# Interface edits in a nanobody against a Saccharopolyspora MORN repeat variant

The target is a MORN repeat variant from Saccharopolyspora.

Target sequence: MNEIRVDEDDTEMDETGRVFYQDEPFTGVTVEKARDGSVVSTYSYFAGYPDGPFKEWRSNDQPREEGTMRDGRPVGILREWHPHGQLATETEFDDHGSLIRKNSWTEDGTPD

Starting nanobody, numbered sequentially along the chain: QVQLQESGGGLVQPGGSLRLSCAASGFTLSGWNMYWVRQAPEKGLEWVSTITQFFGLTYYKDSVKGRFTVSRDNAKNTLYLQMNSLKPEDAAQYYCAKETRRRIFSIPIDGEDAYRGQGTQVTVSS

Here is the predicted structure of the unmutated complex.
Amino acid sequence: MNEIRVDEDDTEMDETGRVFYQDEPFTGVTVEKARDGSVVSTYSYFAGYPDGPFKEWRSNDQPREEGTMRDGRPVGILREWHPHGQLATETEFDDHGSLIRKNSWTEDGTPD
Amino acid sequence: QVQLQESGGGLVQPGGSLRLSCAASGFTLSGWNMYWVRQAPEKGLEWVSTITQFFGLTYYKDSVKGRFTVSRDNAKNTLYLQMNSLKPEDAAQYYCAKETRRRIFSIPIDGEDAYRGQGTQVTVSS
């Protein structure tokens, strides 16, 4: 099914971080692009709050972070990577946004 | 200009309590995910706690969960860390931190993309 995708630059955010598009609370995906047109982030929203998958990149094809939000709360596994591509963290959340565990690795892949 | 100023550290005995404060200026604190991190001698920065922009959800490193409480006072633009049942291993320089760009969510992996103050020292004598 298609989702509504908009440029992040066409959205506005109130002081609490709620996202609006054309003066309405936004439902869909924002896409942030670098100057060369590569995608830097995709964030999912429902009624202006984080809801659904999100991804961030440091540069083309290098991941920075990915995870899932539900009703403004993190759920499932969130992953972050070091600048050179090594997995840096995995953080697990339950369905209520509570942190279950967090694992970390150094830039050379050694467990913290 | 973004500024963070930590205070409230000191010397306590094991089992004691301290309340750290982080006065923020140059930005509205409630509009950001905010963090406490710490650094012991000869160690790297260590994430301690997060309070989220959305709904003020709080998260803690396992070793401090149940003993530390992060909170904020939006009218004073100030972040707090209440530390109870302090242990020798909690001794460190403590910093509050703000990321340089908005992120939908993160538990920070440490530092280069964050503003921090000068920190405040917590010492726990055994």

All structures and binding outcomes here are computed predictions, not experimental measurements.

## F55H/I107L

With F55H in CDR2 and I107L in CDR3, predicted affinity rises over the starting design. Binder F55 only rests against target G72, whereas histidine also lies against R73 and hydrogen-bonds to it and to the D71 backbone. Binder I107 sits against target F93 and K102, while leucine merely grazes T91, F93 and L99. The new hydrogen bonds are a plausible source of the gain, though neither edit is tested alone. This mutant becomes the template, the best design so far and the base for further edits.

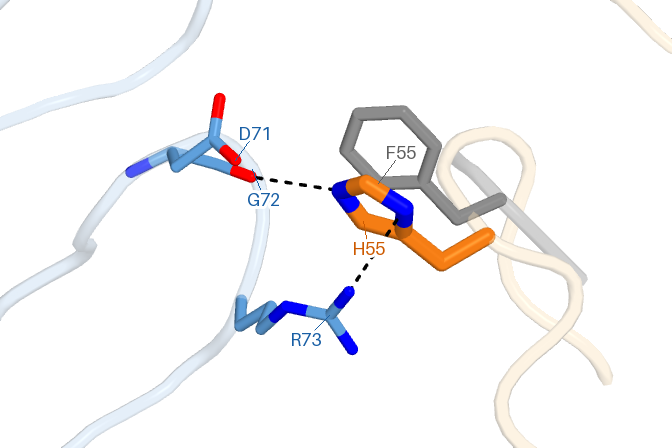
F55H beside target D71, G72 and R73, with the old side chain gray, the new one orange and target residues blue. Only one of the repeated predictions is pictured each time, with dashes for its possible hydrogen bonds; only those that persist from model to model count as bonds in the text.

## H55Y/S106G

Predicted binding is greatly reduced by H55Y/S106G, and the template stays. Tyrosine keeps the contacts with target G72, R73 and the D71 backbone, but trades the hydrogen bond to R73 for one to the D71 side chain. In CDR3, glycine brushes target E65 and E80 just as serine does. The lost bond or a more flexible CDR3 could be responsible, but the contacts hardly explain so large a drop.

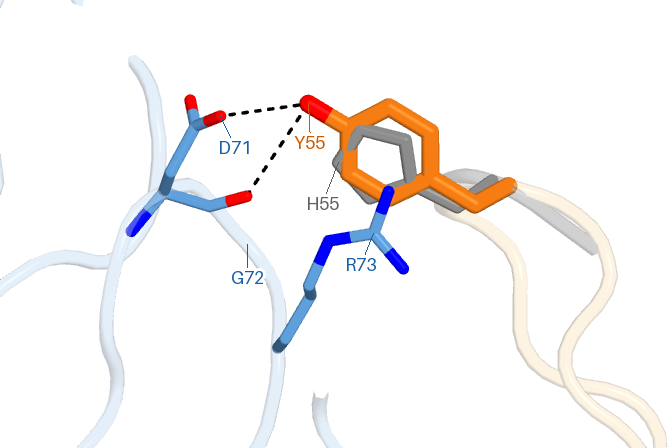
H55Y with target D71, G72 and R73.

## G31L/F54Y

G31L/F54Y improves predicted binding. In CDR1, binder G31 scarcely reaches target E15, T16 and G17, and leucine supplies a side chain that settles against E15 and T16. In CDR2, tyrosine keeps the ring contacts with target G17, Y49, P50 and G72 and adds a hydrogen bond to the G17 backbone. Either addition could account for the gain, and both edits enter the template.

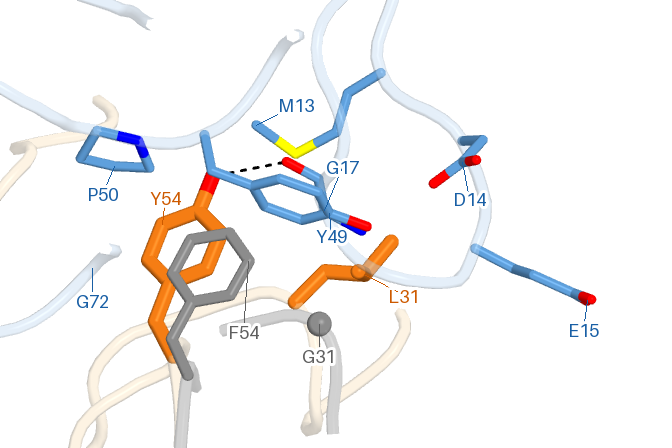
G31L and F54Y with target M13, D14, E15, G17, Y49, P50 and G72.

## R101P

With R101P in CDR3, predicted affinity falls sharply, and the edit is dropped. The arginine forms salt bridges with target E32 and E56 and a hydrogen bond to Y43, although it lies near the like-charged R64. Proline makes no lasting contact. Nearby, binder R103 no longer rests against target E56, and binder I104 loses target M69. These wider losses suggest that proline's constrained backbone distorts the loop.

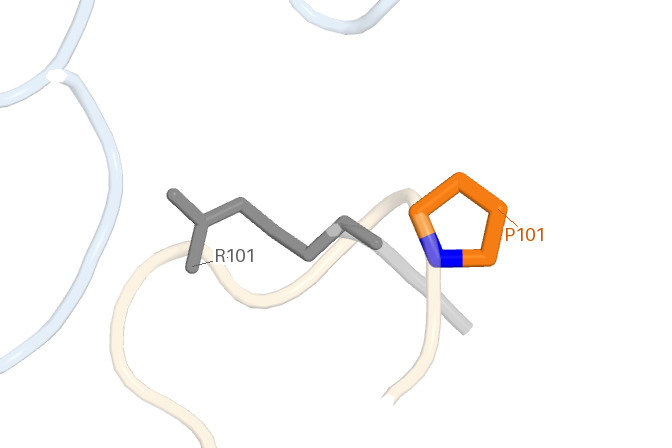
R101P, with the old binder laid onto the new pose and no target residue near enough to draw.

## P108E

Predicted affinity rises with P108E. This CDR3 proline has no stable target contact, whereas glutamate forms a salt bridge with target K102. The neighbouring binder L107 also closes onto target L99 and K102. Charge pairing probably anchors this stretch of the loop, perhaps helped by release of the proline's constraint. The template now includes E108.

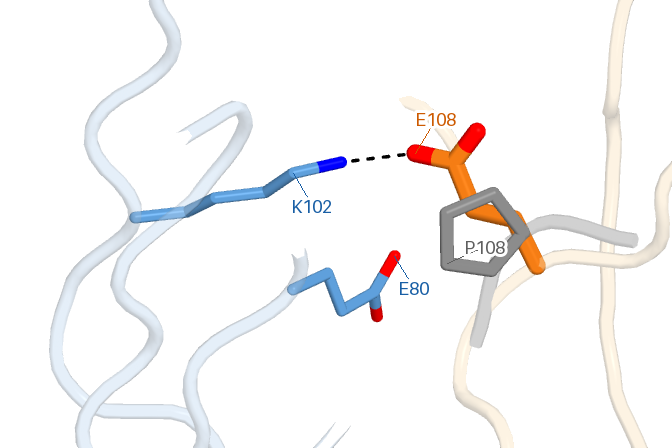
P108E with target E80 and K102.

## R101N

R101N leaves predicted binding essentially unchanged and is not adopted. Asparagine gives up the arginine's links to target E32, E56 and Y43, but also escapes its closeness to R64, so lost attraction and relieved repulsion may offset each other. Since these links can go at little cost, the earlier drop with proline more likely reflects loop shape than missing salt bridges.

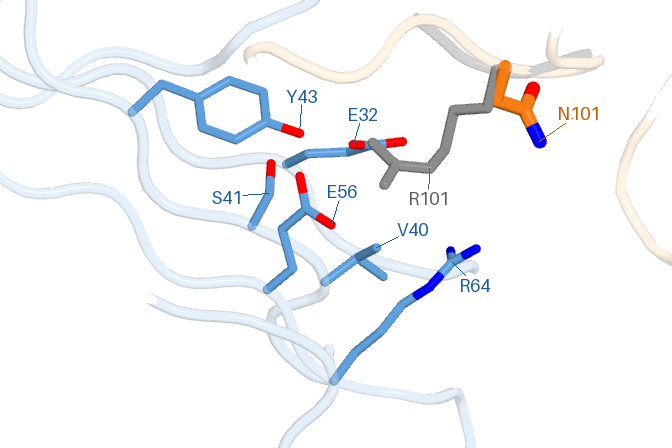
R101N with target E32, V40, S41, Y43, E56 and R64.

## Q53L

Predicted affinity holds about level with Q53L in CDR2. Glutamine skims target M13 and G17, while leucine fits more closely against M13. A nonpolar side chain suits methionine, but this contact appears too minor to matter, and the template keeps Q53.

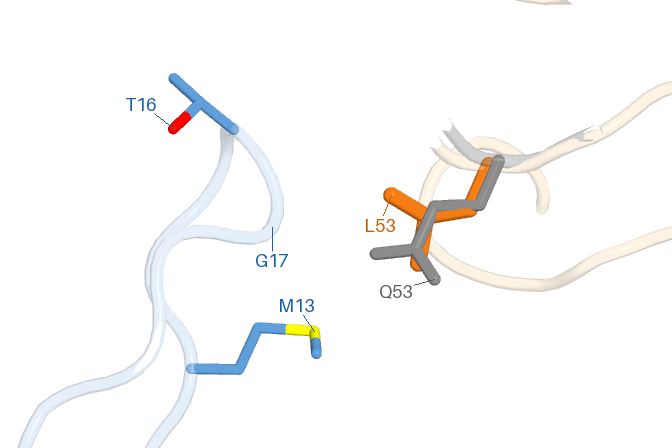
Q53L with target M13, T16 and G17.

## Y59H/S106Y

The Y59H/S106Y mutant shows a large fall in predicted affinity and is set aside. In CDR2, binder Y59 lies against target F93 and L99 and hydrogen-bonds to the G97 backbone; the shorter histidine retains only F93. Tyrosine at binder position 106 presses on target E65 and E80, where serine only brushes E65, and binder L107 loses target K102. Both lost reach at 59 and added bulk at 106 may contribute.

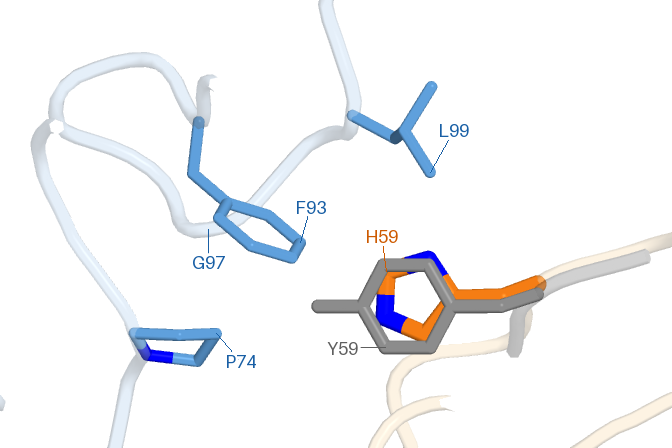
Y59H with target P74, F93, G97 and L99.

## H55E

H55E strongly reduces predicted binding. The histidine's contacts with target D71, G72 and R73 disappear, and the binder shifts, placing the glutamate against target F93. Binder Y54 leaves target G17 and gains M69 and P74, binder L31 loses target E15, and binder W32 meets target M13. Repulsion from target D71, along with loss of the ring, may displace CDR2 despite the positive R73 nearby. The template retains H55.

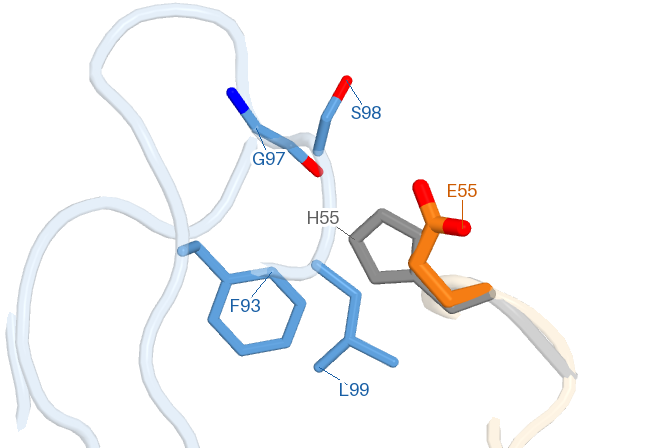
H55E with target F93, G97, S98 and L99, the old binder laid onto the new pose.

## Y59W/R103H

Predicted affinity falls with Y59W/R103H, so neither edit is kept. Tryptophan preserves the tyrosine's contacts, including the bond to the target G97 backbone, and adds target P74. In CDR3, histidine hydrogen-bonds to target E56 but lacks the arginine's salt bridges to E56 and E65. Binder R101 also loses its bridge to target E56, while binder S106 gains a hydrogen bond to target E65. Weaker charge pairing with this acidic patch seems the likelier cause, though the edits are not separated.

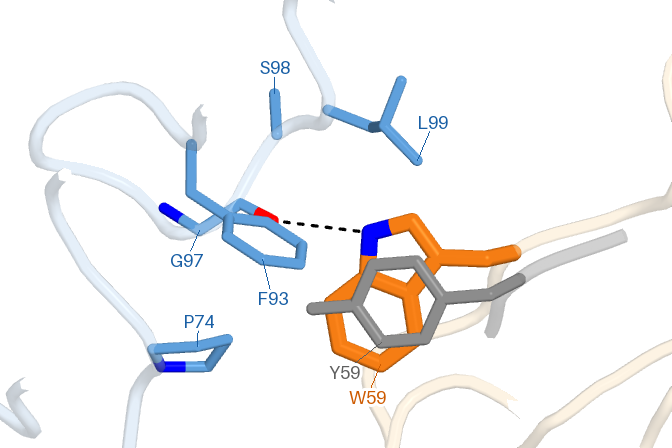
Y59W with target P74, F93, G97, S98 and L99.

## I104H/L107Y

Combining I104H and L107Y in CDR3 reduces predicted binding, and the template stands. Histidine keeps the isoleucine's contacts with target Y43, P50, F54 and M69, adds S44 and Y45, and hydrogen-bonds to Y45. Tyrosine extends beyond target L99 and K102 to T91 and F93. However, binder Y59 loses target L99, and binder R101 sits less closely against target E32. The rings may crowd their neighbours, offsetting the added contacts.

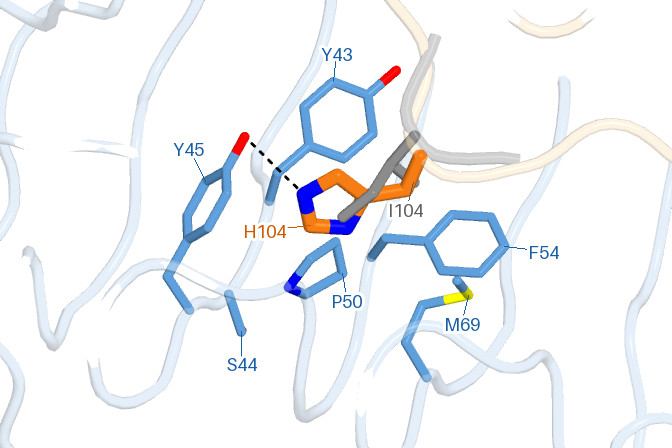
I104H with target Y43, S44, Y45, P50, F54 and M69.

## Q53L/Y54F

Q53L/Y54F makes no appreciable difference to predicted binding and is not carried forward. Here leucine, like glutamine, only grazes target M13 and G17. Phenylalanine loses the hydrogen bond to the target G17 backbone but stays against G17, Y49, P50 and G72. This suggests that the ring at binder position 54 matters more than its hydroxyl.

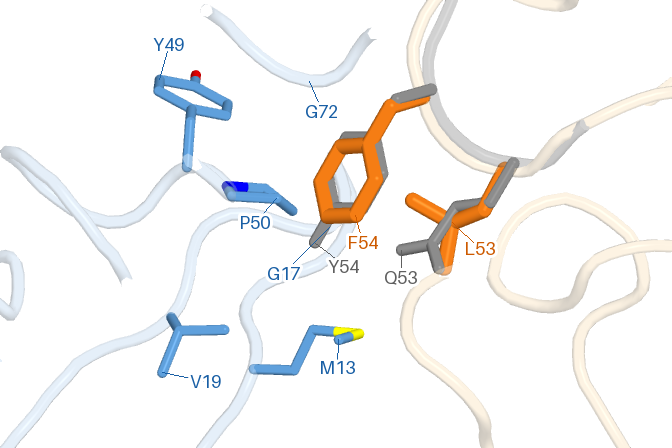
Q53L and Y54F with target M13, G17, V19, Y49, P50 and G72.

## L31G/H55F

When L31G/H55F restores two starting residues, predicted affinity falls. Glycine gives up the leucine's contact with target E15. Phenylalanine still lies against target G72 and R73 but cannot make the histidine's hydrogen bonds. A new salt bridge between binder D110 and target R64 does not compensate. Either reversion could carry the cost, and the template keeps L31 and H55.

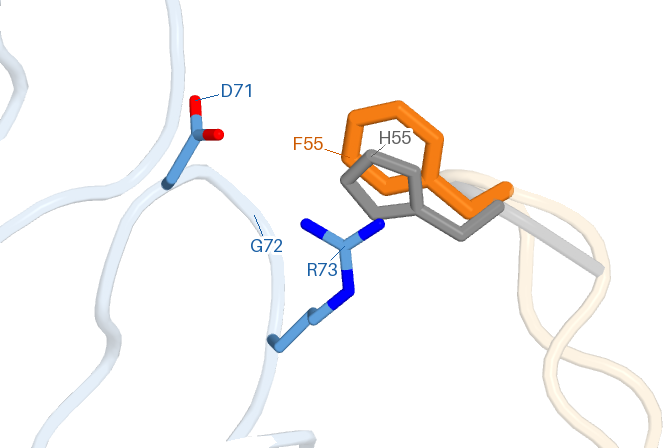
H55F with target D71, G72 and R73.

## Y59L/S106A

Predicted binding is reduced in the Y59L/S106A mutant, which is discarded. Leucine maintains nonpolar contact with target F93 and L99 but has no hydroxyl for the G97 backbone. Alanine, like serine, makes only glancing contact with target E65, and binder D110 again pairs with target R64. The missing hydrogen bond is the most visible explanation, although an effect of alanine on CDR3 cannot be excluded.

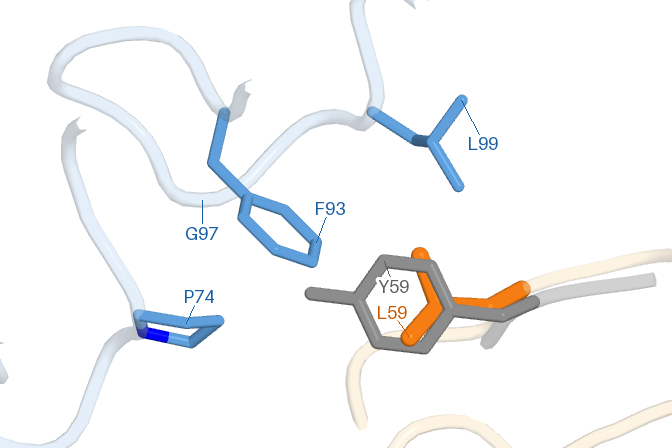
Y59L with target P74, F93, G97 and L99.

## I104E

With I104E, predicted affinity is about the same, and the template keeps isoleucine. Glutamate still lies against target Y43, P50 and M69 but loses target F54. Meanwhile, binder R103 settles against target R64, and binder S106 hydrogen-bonds to target E65. The glutamate's methylene groups may supply enough nonpolar surface, with the gains elsewhere balancing the loss.

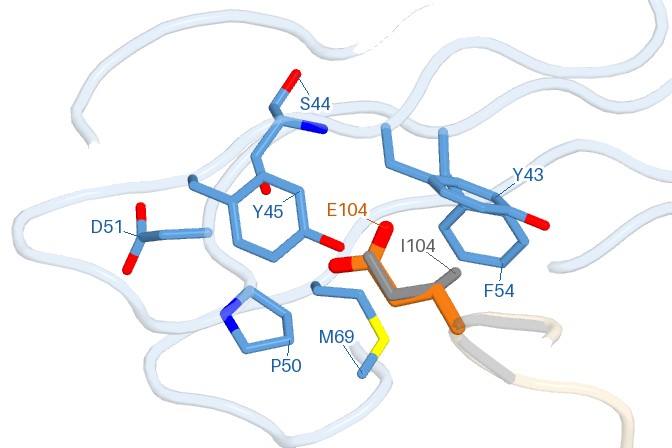
I104E with target Y43, S44, Y45, P50, D51, F54 and M69.

## Y54Q/H55G

Y54Q/H55G lowers predicted affinity and is not retained. Glutamine loses the tyrosine's seat on target G17, Y49, P50 and G72 and only skims E15 and T16. Glycine keeps none of the histidine's contacts with target D71, G72 and R73, and binder R101 loosens against target E32. Removing both rings probably leaves this part of CDR2 with little hold on the target's loops.

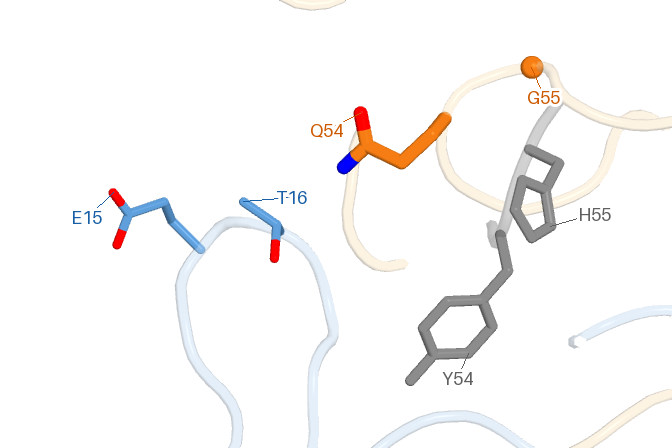
Y54Q and H55G with target E15 and T16, the old binder laid onto the new pose.

## I104L

Predicted binding is effectively unchanged by I104L. Leucine occupies the isoleucine's place against target Y43, P50, F54 and M69 and also reaches Y45. The two side chains are alike in size and hydrophobicity, which probably makes them interchangeable here. The template stays as it is.

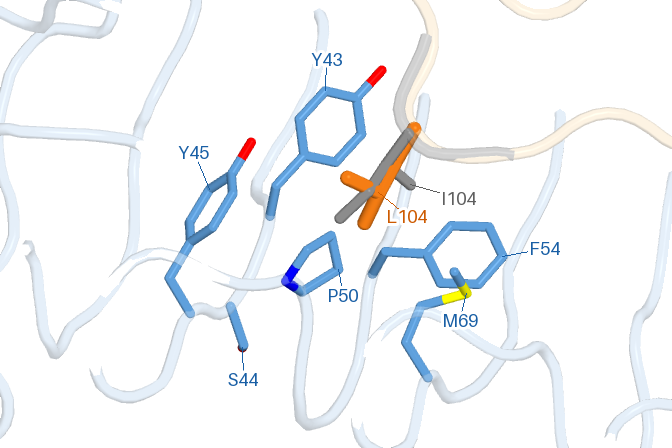
I104L with target Y43, S44, Y45, P50, F54 and M69.

## Y54F/R102T

Under Y54F/R102T, predicted affinity falls, and the edits are dropped. Phenylalanine again keeps the ring contacts without the bond to the target G17 backbone. In CDR3, binder R102 lies along target M13, whereas the shorter threonine only brushes target Y43. Binder R101 also loosens against target E32, while binder D110 gains a salt bridge to target R64. Because Y54F is tolerated alongside Q53L, R102T is the likelier cause, though it is not tested alone.

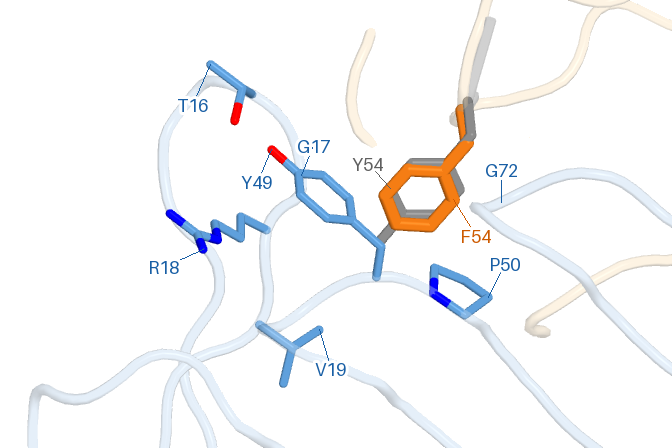
Y54F with target T16, G17, R18, V19, Y49, P50 and G72.

## G31L/F54Y/F55H/I107L/P108E

The best design overall carries G31L/F54Y/F55H/I107L/P108E. Its predicted binding is greatly improved over the starting nanobody, and its interface is modelled with confidence.

Final sequence: QVQLQESGGGLVQPGGSLRLSCAASGFTLSLWNMYWVRQAPEKGLEWVSTITQYHGLTYYKDSVKGRFTVSRDNAKNTLYLQMNSLKPEDAAQYYCAKETRRRIFSLEIDGEDAYRGQGTQVTVSS

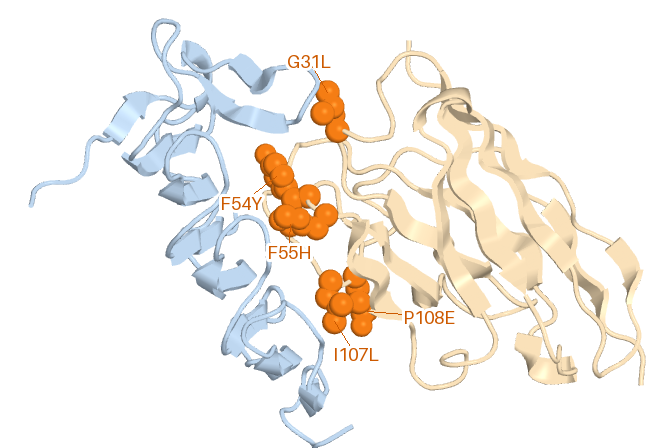
The whole final complex, with the target pale blue, the binder pale orange and side chains that differ from the start as orange spheres.

In CDR2, the predictions favor rings that lie against the target's loops and hydrogen-bond to their backbone. Binder position 54 suits an aromatic residue against target G17, Y49 and P50, with the hydroxyl apparently optional. Histidine is favored at binder 55, facing target D71 to R73, and tyrosine at binder 59, spanning target F93, G97 and L99. In CDR1, leucine at 31 adds contact with target E15. Most of these preferences are inferred from paired edits.

In CDR3, the predictions favor complementary charges around a nonpolar centre. Glutamate at binder 108, opposite target K102, is the only gain traced to a single edit. Arginine appears preferred at binder 103, by target E56 and E65, and at binder 102, along target M13. Between the charges, the unedited binder F105 lies among target F54, M69, P74, L78 and F93, and binder L107 meets target L99 and K102. Binder position 104 accepts isoleucine, leucine or glutamate, and 101 accepts arginine or asparagine.

The clearest things to avoid in the binder are proline at 101 and glutamate at 55. Predicted affinity also falls when rings are placed at both 104 and 107, when they are removed from both 54 and 55, and in every pair that replaces Y59 or S106.